What should a binder do with a phenylalanine that sits out on a loop, with a second phenylalanine just one residue further along? That aromatic pair is the most distinctive feature of the site we study here, which belongs to a DNA binding protein from an unclassified member of the Caudoviricetes, the tailed phages. The sequence shown may be only one domain of it.

The target: MAQKHTPTKAGNNLNQMRIMAGHTQQSLADAAGVSQKTISAIETGRIPFPTIQTAFSLAQALDCEPDDFMEFTFKKKPKTSTKLSSLKKKLSK

The starting design, a minibinder of 94 residues: SPLPLIISAEELELIYRLIREVIALLERSPNPRLRQYGRDLRRILDEGIRYIRKYAEAGDRRKLRHAIRIFISAVEYLIPRIEEVLAEEAAAAN

Nothing here is measured: the structures are computed, and each effect on binding is judged from how the modelled complex and its interface rate.

The two rings are F72 and F74. Beyond them the target offers a greasy, basic helix (L84, L87, K88, L91) and a patch around F49, I52 and F56. The binder answers with three helices. Helix 1 lies along the greasy helix, helix 2 meets I52 and Q53, and helix 3 runs past nearly everything. The starting design is our first current lead. What can it absorb?

Suppose we make two substitutions, E47M on helix 2 and E76Q on helix 3; does the binder still hold? The predicted effect is strongly negative, and the lead stays. In the lead, E47 hydrogen-bonds to the backbone of I52 and Q53, while E76 bonds to T80 and pairs its charge with K83. M47 keeps only packing on Q53. Q76 still reaches T80 and K83, but without a charge. Losing that charge probably hurts, though E47M may share the blame.

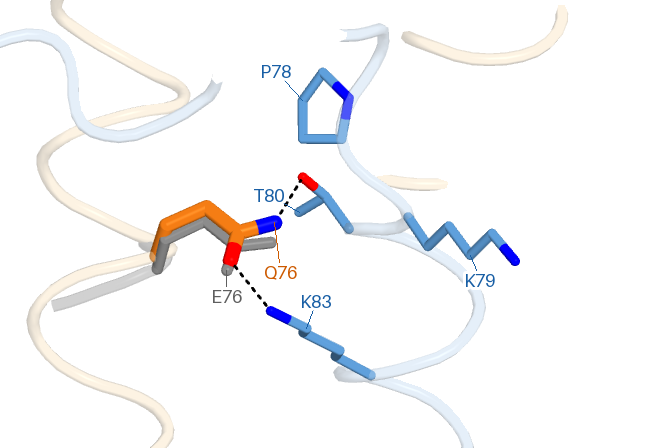
Close-up of E76Q, old side chain gray, new one orange and target residues P78, K79, T80 and K83 blue. The close-ups each come from a single predicted structure, whose polar contacts are dashed; the text goes by what most predictions agree on, which may be fewer bonds.

What if four positions change together: E11D and L26R on helix 1, R69G and V75A on helix 3? This is a far poorer predicted binder, so the lead is unchanged. The model no longer settles on a trustworthy complex, and we have no new contacts to read. Before, E11 pairs with K77, L26 rests on L91, R69 pairs with D67 and lies against F72, and V75 touches L84. One likely problem is L26R, which puts a charge where an oily side chain meets a leucine.

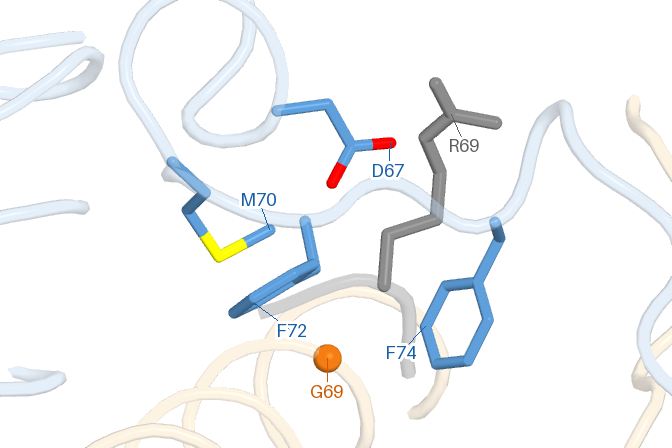
Close-up of R69G with target residues D67, M70, F72 and F74.

Now take L18I on helix 1 with K63E on helix 3. How much can such a pair matter? A great deal: the predicted effect is strongly negative, and the lead is kept. L18 packs against S81 and L84, and K63 lies against F56; the variant's complex is too uncertain to show what replaces them. Leucine and isoleucine are close in size and character, so the reversed charge at 63 is the easier suspect, on a binder face that also meets the acids E65 and D67.

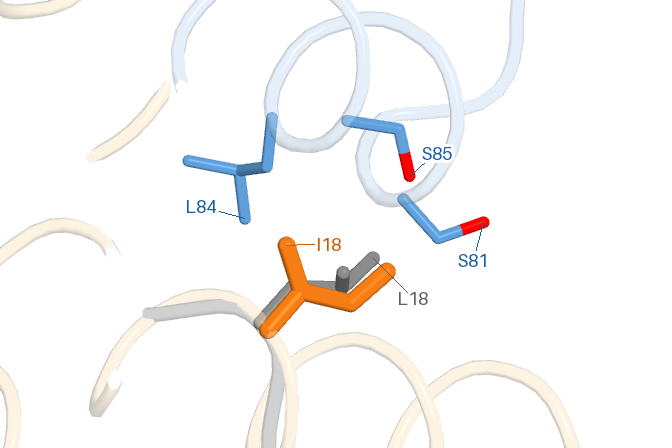
Close-up of L18I with target residues S81, L84 and S85.

Can lysine serve at two places on helix 3, through H66K and E76K? The design is a much poorer predicted binder, and the lead stands. H66 packs on F56 and P66 and hydrogen-bonds to D67; E76 holds T80 and K83. No reliable placement emerges for the variant. K76 would set a positive charge near the positive K83, and that repulsion is a reasonable inference. H66K is harder to fault, since lysine could in principle suit D67.

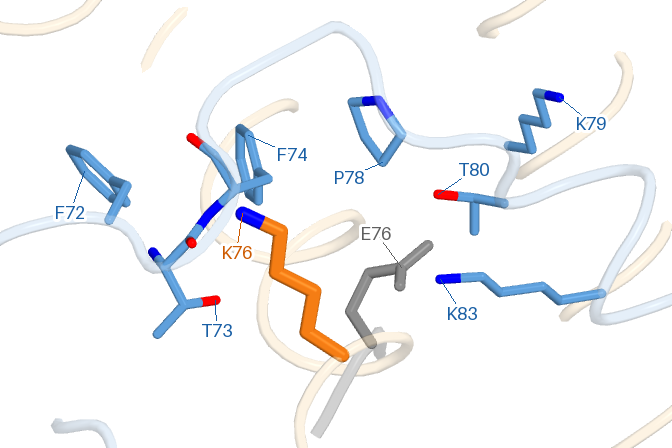
Close-up of E76K, laid onto the earlier design's pose, with target residues F72, T73, F74, P78, K79, T80 and K83.

Next, L26H on helix 1 and A67W on helix 3: is there room for a large ring where a small alanine sits? The predicted effect is again strongly negative, and we return to the lead. There, L26 packs on L91 and A67 nestles against I52. The modelled variant gives no dependable view of either new side chain. Tryptophan is far bulkier than alanine, so crowding at I52 is a fair guess, but L26H also trades an oily contact for a more polar one.

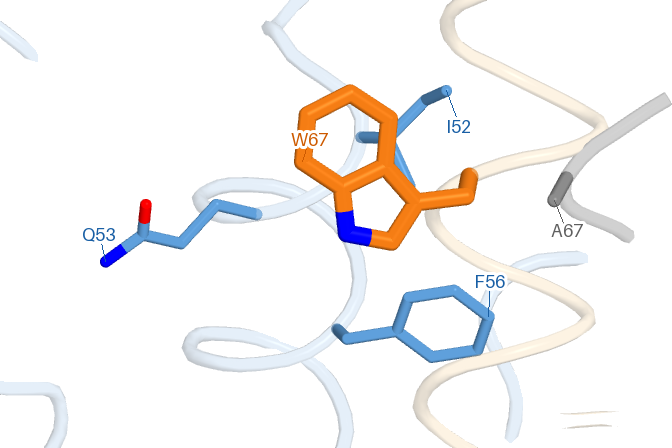
Close-up of A67W, laid onto the earlier design's pose, with target residues I52, Q53 and F56.

How does the interface respond to E11H and L25F on helix 1, together with E76A and I79T on helix 3? It is a far poorer predicted binder, and the lead does not move. The lead has E11 paired with K77, L25 against K88 and L91, E76 on T80 and K83, and I79 over K83, L84 and L87. The new arrangement cannot be read with confidence. Alanine at 76 has neither charge nor hydrogen-bonding group to offer, which plausibly contributes, but nothing here separates the four.

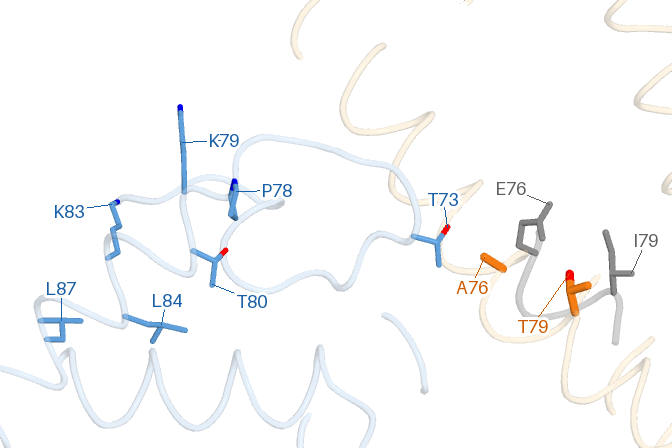
Close-up of E76A and I79T with target residues T73, P78, K79, T80, K83, L84 and L87.

What about V22I on helix 1, a slightly larger oily side chain, alongside E76P on helix 3? The predicted effect is strongly negative, leaving the lead in place. V22 packs on K88, and E76 makes its usual links to T80 and K83. The variant has no pose firm enough to interpret. Proline tends to disrupt a helix and carries no charge for K83, so E76P is the likelier culprit; V22I is not tested alone.

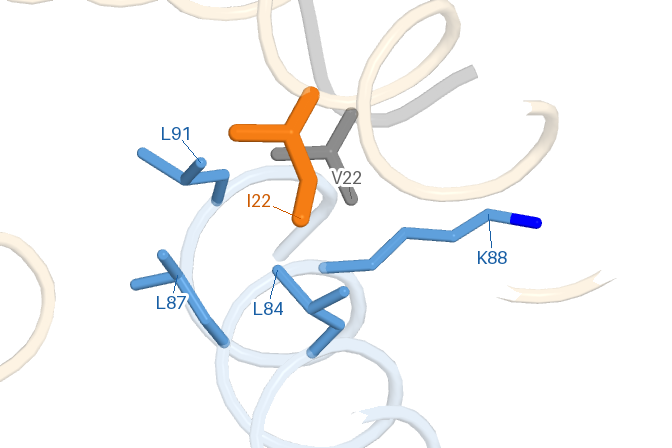
Close-up of V22I with target residues L84, L87, K88 and L91.

Does R62 earn its place? Here R62L and R81N, both on helix 3, are made together. The design is predicted to bind about as well as the current lead, which is retained. R62 packs on E65 and pairs with its charge; L62 has only a marginal contact there. Position 81 has no lasting contact with the target before or after. The inference is modest: the link to E65 seems to add little, unless R81N quietly offsets its loss.

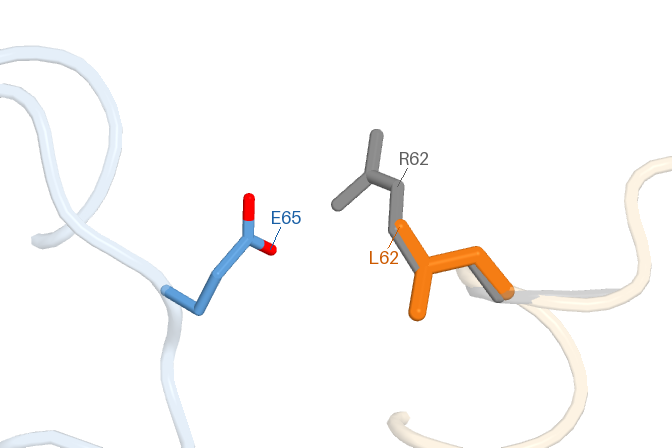
Close-up of R62L with target residue E65.

Consider I7L in the leading loop, E11R on helix 1, Y51K on helix 2 and S73D on helix 3. Does this set suit the site? It is a much poorer predicted binder, and the lead holds. I7 makes no stable contact in the lead, E11 pairs with K77, Y51 packs on I52 and Q53, and S73 sits against F49 and F72. The variant's interface is left unresolved. R11 would face K77 with a like charge, one plausible cost among several.

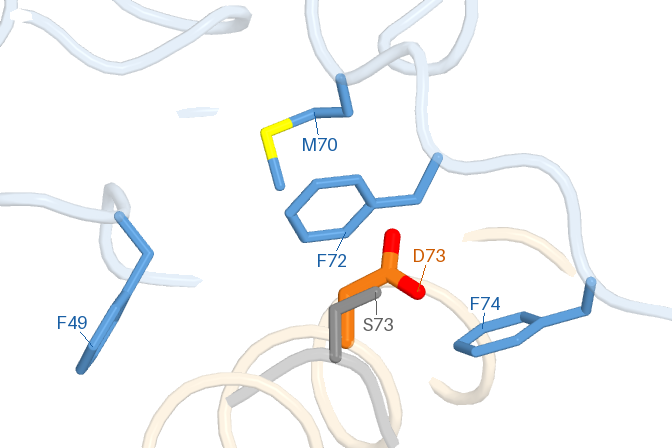
Close-up of S73D with target residues F49, M70, F72 and F74.

And if position 73 becomes a proline, S73P, while I15M changes helix 1? The predicted effect is negative, if less severe than a collapse, and the lead remains. This time we can see the contacts. P73 keeps F49 and F72 and adds F74, while M15 holds T80 but loses S81. Nearby, I70 swaps F72 for A55. More contact at 73 does not rescue the design, perhaps because proline sits awkwardly in a helix.

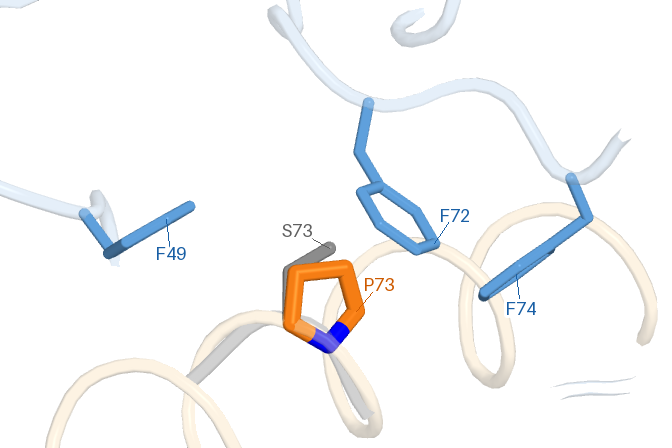
Close-up of S73P with target residues F49, F72 and F74.

Would phenylalanine fit at position 67 better than tryptophan? The design carries A67F and I72L, both on helix 3. It is a poorer predicted binder, so the lead is kept. F67 touches F56 as well as I52, and L72 reaches P78 and T80 besides F74; E76 also gains a bond to the backbone of T80. Yet Y55 and H66 both lose F56, and I70 loses M70. It looks as though the bulky F67 displaces its neighbors, though I72L is not cleared.

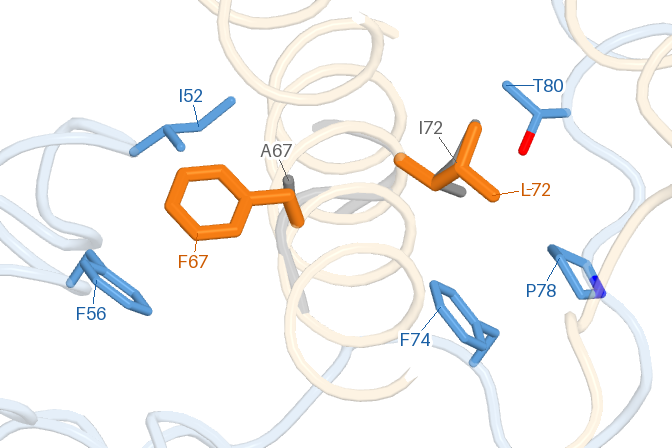
Close-up of I72L and A67F with target residues I52, F56, F74, P78 and T80.

K63E returns, now beside R81G, again on helix 3. Does a different partner change the picture? The predicted effect is strongly negative, and the lead is untouched. K63 packs on F56 in the lead, whereas residue 81 has no settled partner. The variant's complex cannot be trusted in detail. A negative charge near the target's acidic stretch remains a possible reason, but glycine can also loosen a helix.

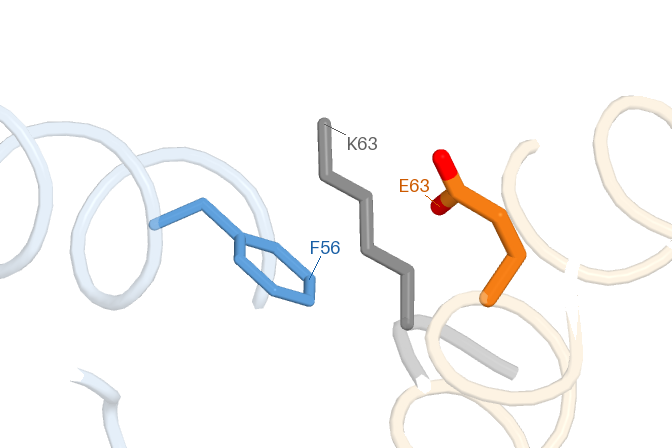
Close-up of K63E, laid onto the earlier design's pose, with target residue F56.

What happens when I19V on helix 1 joins E76K, E83R and L86V on helix 3? This is a far poorer predicted binder, and the lead carries on. I19 packs on L84, E76 and E83 pair with K83 and K90, and L86 covers K90 and L91. None of the replacements can be placed securely. Two acids that face lysines become bases, so repulsion is the natural inference, while the two trimmed oily side chains may add to the loss.

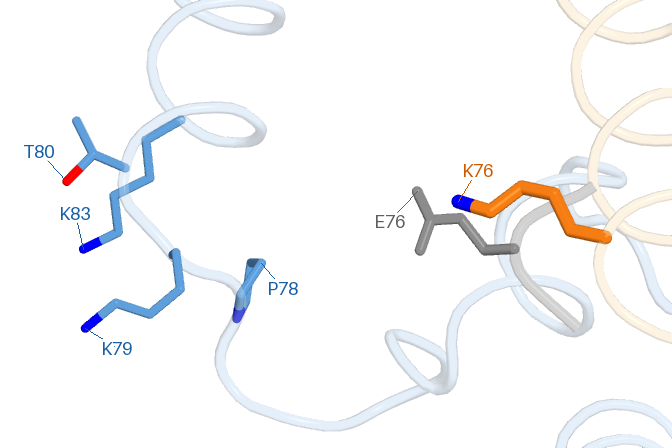
Close-up of E76K with target residues P78, K79, T80 and K83.

Could an acid at position 22 use K88? Take V22E on helix 1 with Y77F on helix 3. The predicted effect is strongly negative, and the lead stays put. V22 packs on K88, and Y77 packs on P48 and F49. The new model is too unsure to show either side chain at work. Charge alone would favor glutamate beside lysine, so the known contacts do not explain this result.

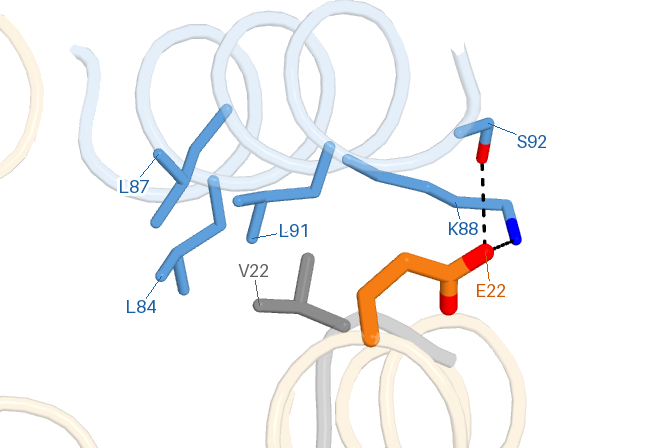
Close-up of V22E with target residues L84, L87, K88, L91 and S92.

Now four substitutions spread widely: I6P in the leading loop, E47D and A58E on helix 2, S73Q on helix 3. Do they work together? The design is a much poorer predicted binder, and the lead is retained. I6 packs on F74 and P78, E47 bonds to the backbone of I52 and Q53, S73 meets F49 and F72, and A58 has no steady partner. The variant offers no reliable contacts. Aspartate keeps the charge but is shorter than glutamate, so it may fall short of that backbone.

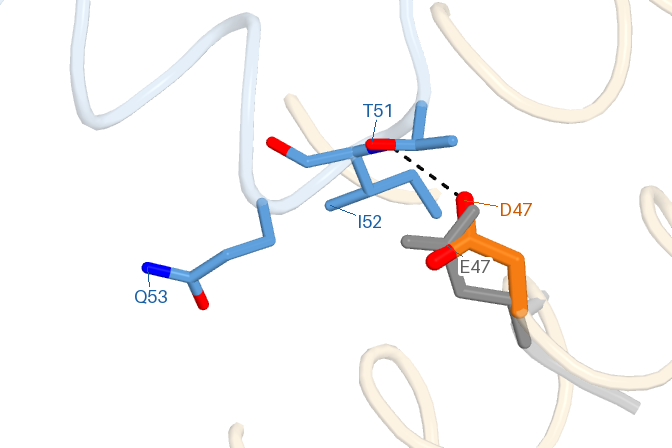
Close-up of E47D with target residues T51, I52 and Q53.

What if S73Q comes instead with H66T, also on helix 3? The predicted effect is strongly positive, and this design becomes the current lead. T66 gives up D67 but keeps F56 and P66. Q73 holds F49 and F72 and adds hydrogen bonds to the backbone of E71 and T73, and A74 now touches F49. Glutamine's longer polar side chain probably helps by reaching the loop between the aromatic rings, although the two substitutions are never separated.

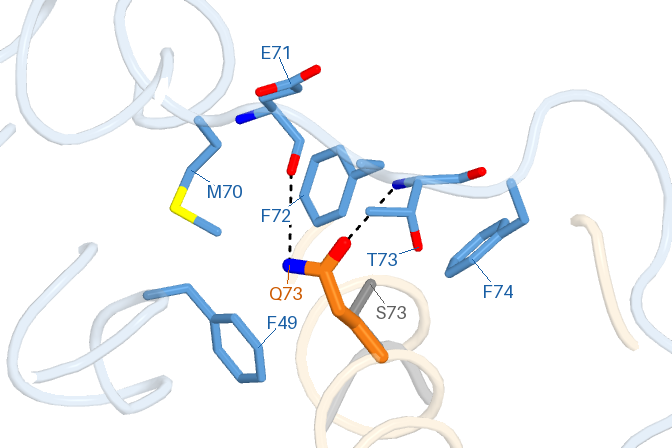
Close-up of S73Q with target residues F49, M70, E71, F72, T73 and F74.

From this new lead, how do L26F on helix 1 and R69Y, I70V and L86Y on helix 3 fare? Together they make a poorer predicted binder, so the lead is not replaced. Y69 still packs on F72 and F74 but loses the charge pair with D67. V70 drops F72, F26 keeps L91, and Y86 gains a bond to the backbone of K90. E11 picks up S81, but Q73 loses F72 and the backbone of T73, and I79 loses L87. Valine's smaller size may explain the gap at F72.

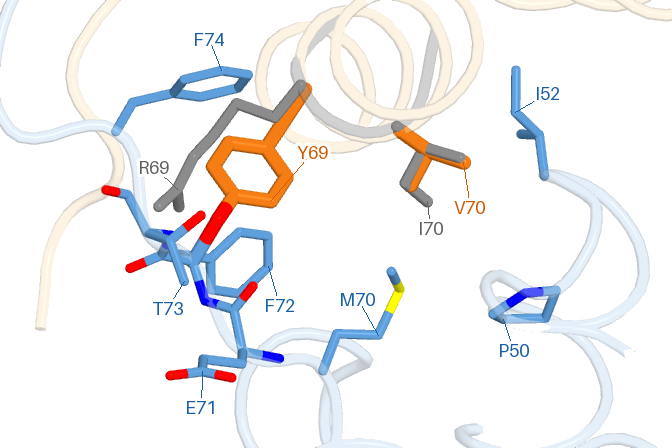
Close-up of I70V and R69Y with target residues P50, I52, M70, E71, F72, T73 and F74.

Next come I6P in the loop, V22I on helix 1, Y37H on helix 2 and A74R on helix 3. What do they do to the lead? The predicted effect is positive, and this design takes over as the current lead. P6 keeps P78 but loses F74. I22 now packs on L84, L87 and L91 as well as K88. R74 trades its packing on F49 for a hydrogen bond to that residue's backbone, and packs on P50 and T51. H37, like Y37, has no steady contact. E11 exchanges K77 for S81, I15 adds L84, and Q73 bonds to the side chain of T73. The larger oily surface of I22 is a likely help, but credit belongs to the set.

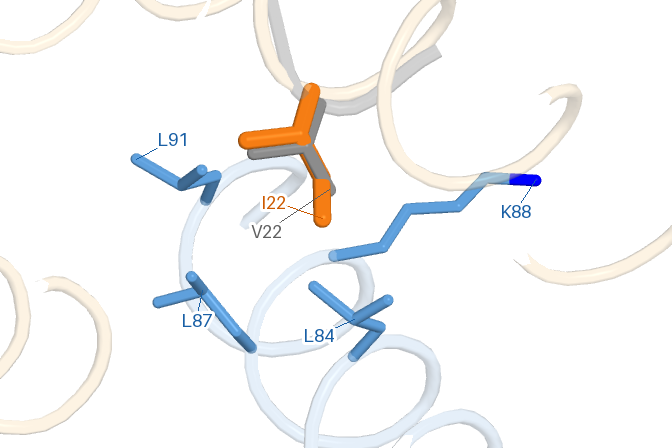
Close-up of V22I with target residues L84, L87, K88 and L91.

This is the overall best, predicted to be a far better binder than the start. It carries I6P, V22I, Y37H, H66T, S73Q and A74R.

The best design: SPLPLPISAEELELIYRLIREIIALLERSPNPRLRQHGRDLRRILDEGIRYIRKYAEAGDRRKLRTAIRIFIQRVEYLIPRIEEVLAEEAAAAN

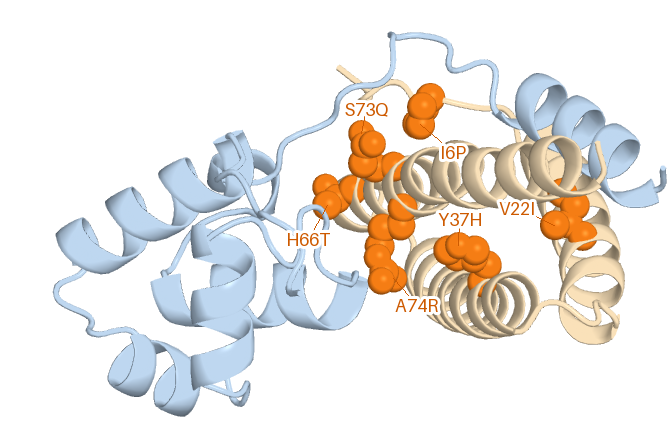
The whole final complex, target pale blue and binder pale orange, with the side chains that differ from the start as orange spheres.

So what does this target want from a binder? Along its greasy helix, the predictions favor oily side chains at L14, I15, L18, I19, I22, L25 and L26, with I79, I82 and L86 closing in from helix 3. Isoleucine at 22 appears in both a failed set and the best design, so its value depends on company, or on what it was paired with.

Where the target shows lysines, they favor acids: E21 for K88, E76 for K83 and E83 for K90. Every replacement tried at 76 comes with a large predicted loss, always alongside other changes. E47 looks similarly valuable for the backbone of I52 and Q53, while the link from E11 to K77 is absent from the best design and so seems dispensable.

Around the aromatic loop, they favor a neutral, polar side chain long enough to reach the backbone: Q73, supported by R69 and I70, with R74 beside F49. Q73 also sits in one failed set, so it is no guarantee. Near I52 and F56, a small A67 appears safer than a large ring, and T66 is acceptable. What should we avoid? Positive charge facing the lysines, an acid at 63, proline within helix 3, and bulk at 67, each a caution drawn from combined substitutions rather than a proven rule.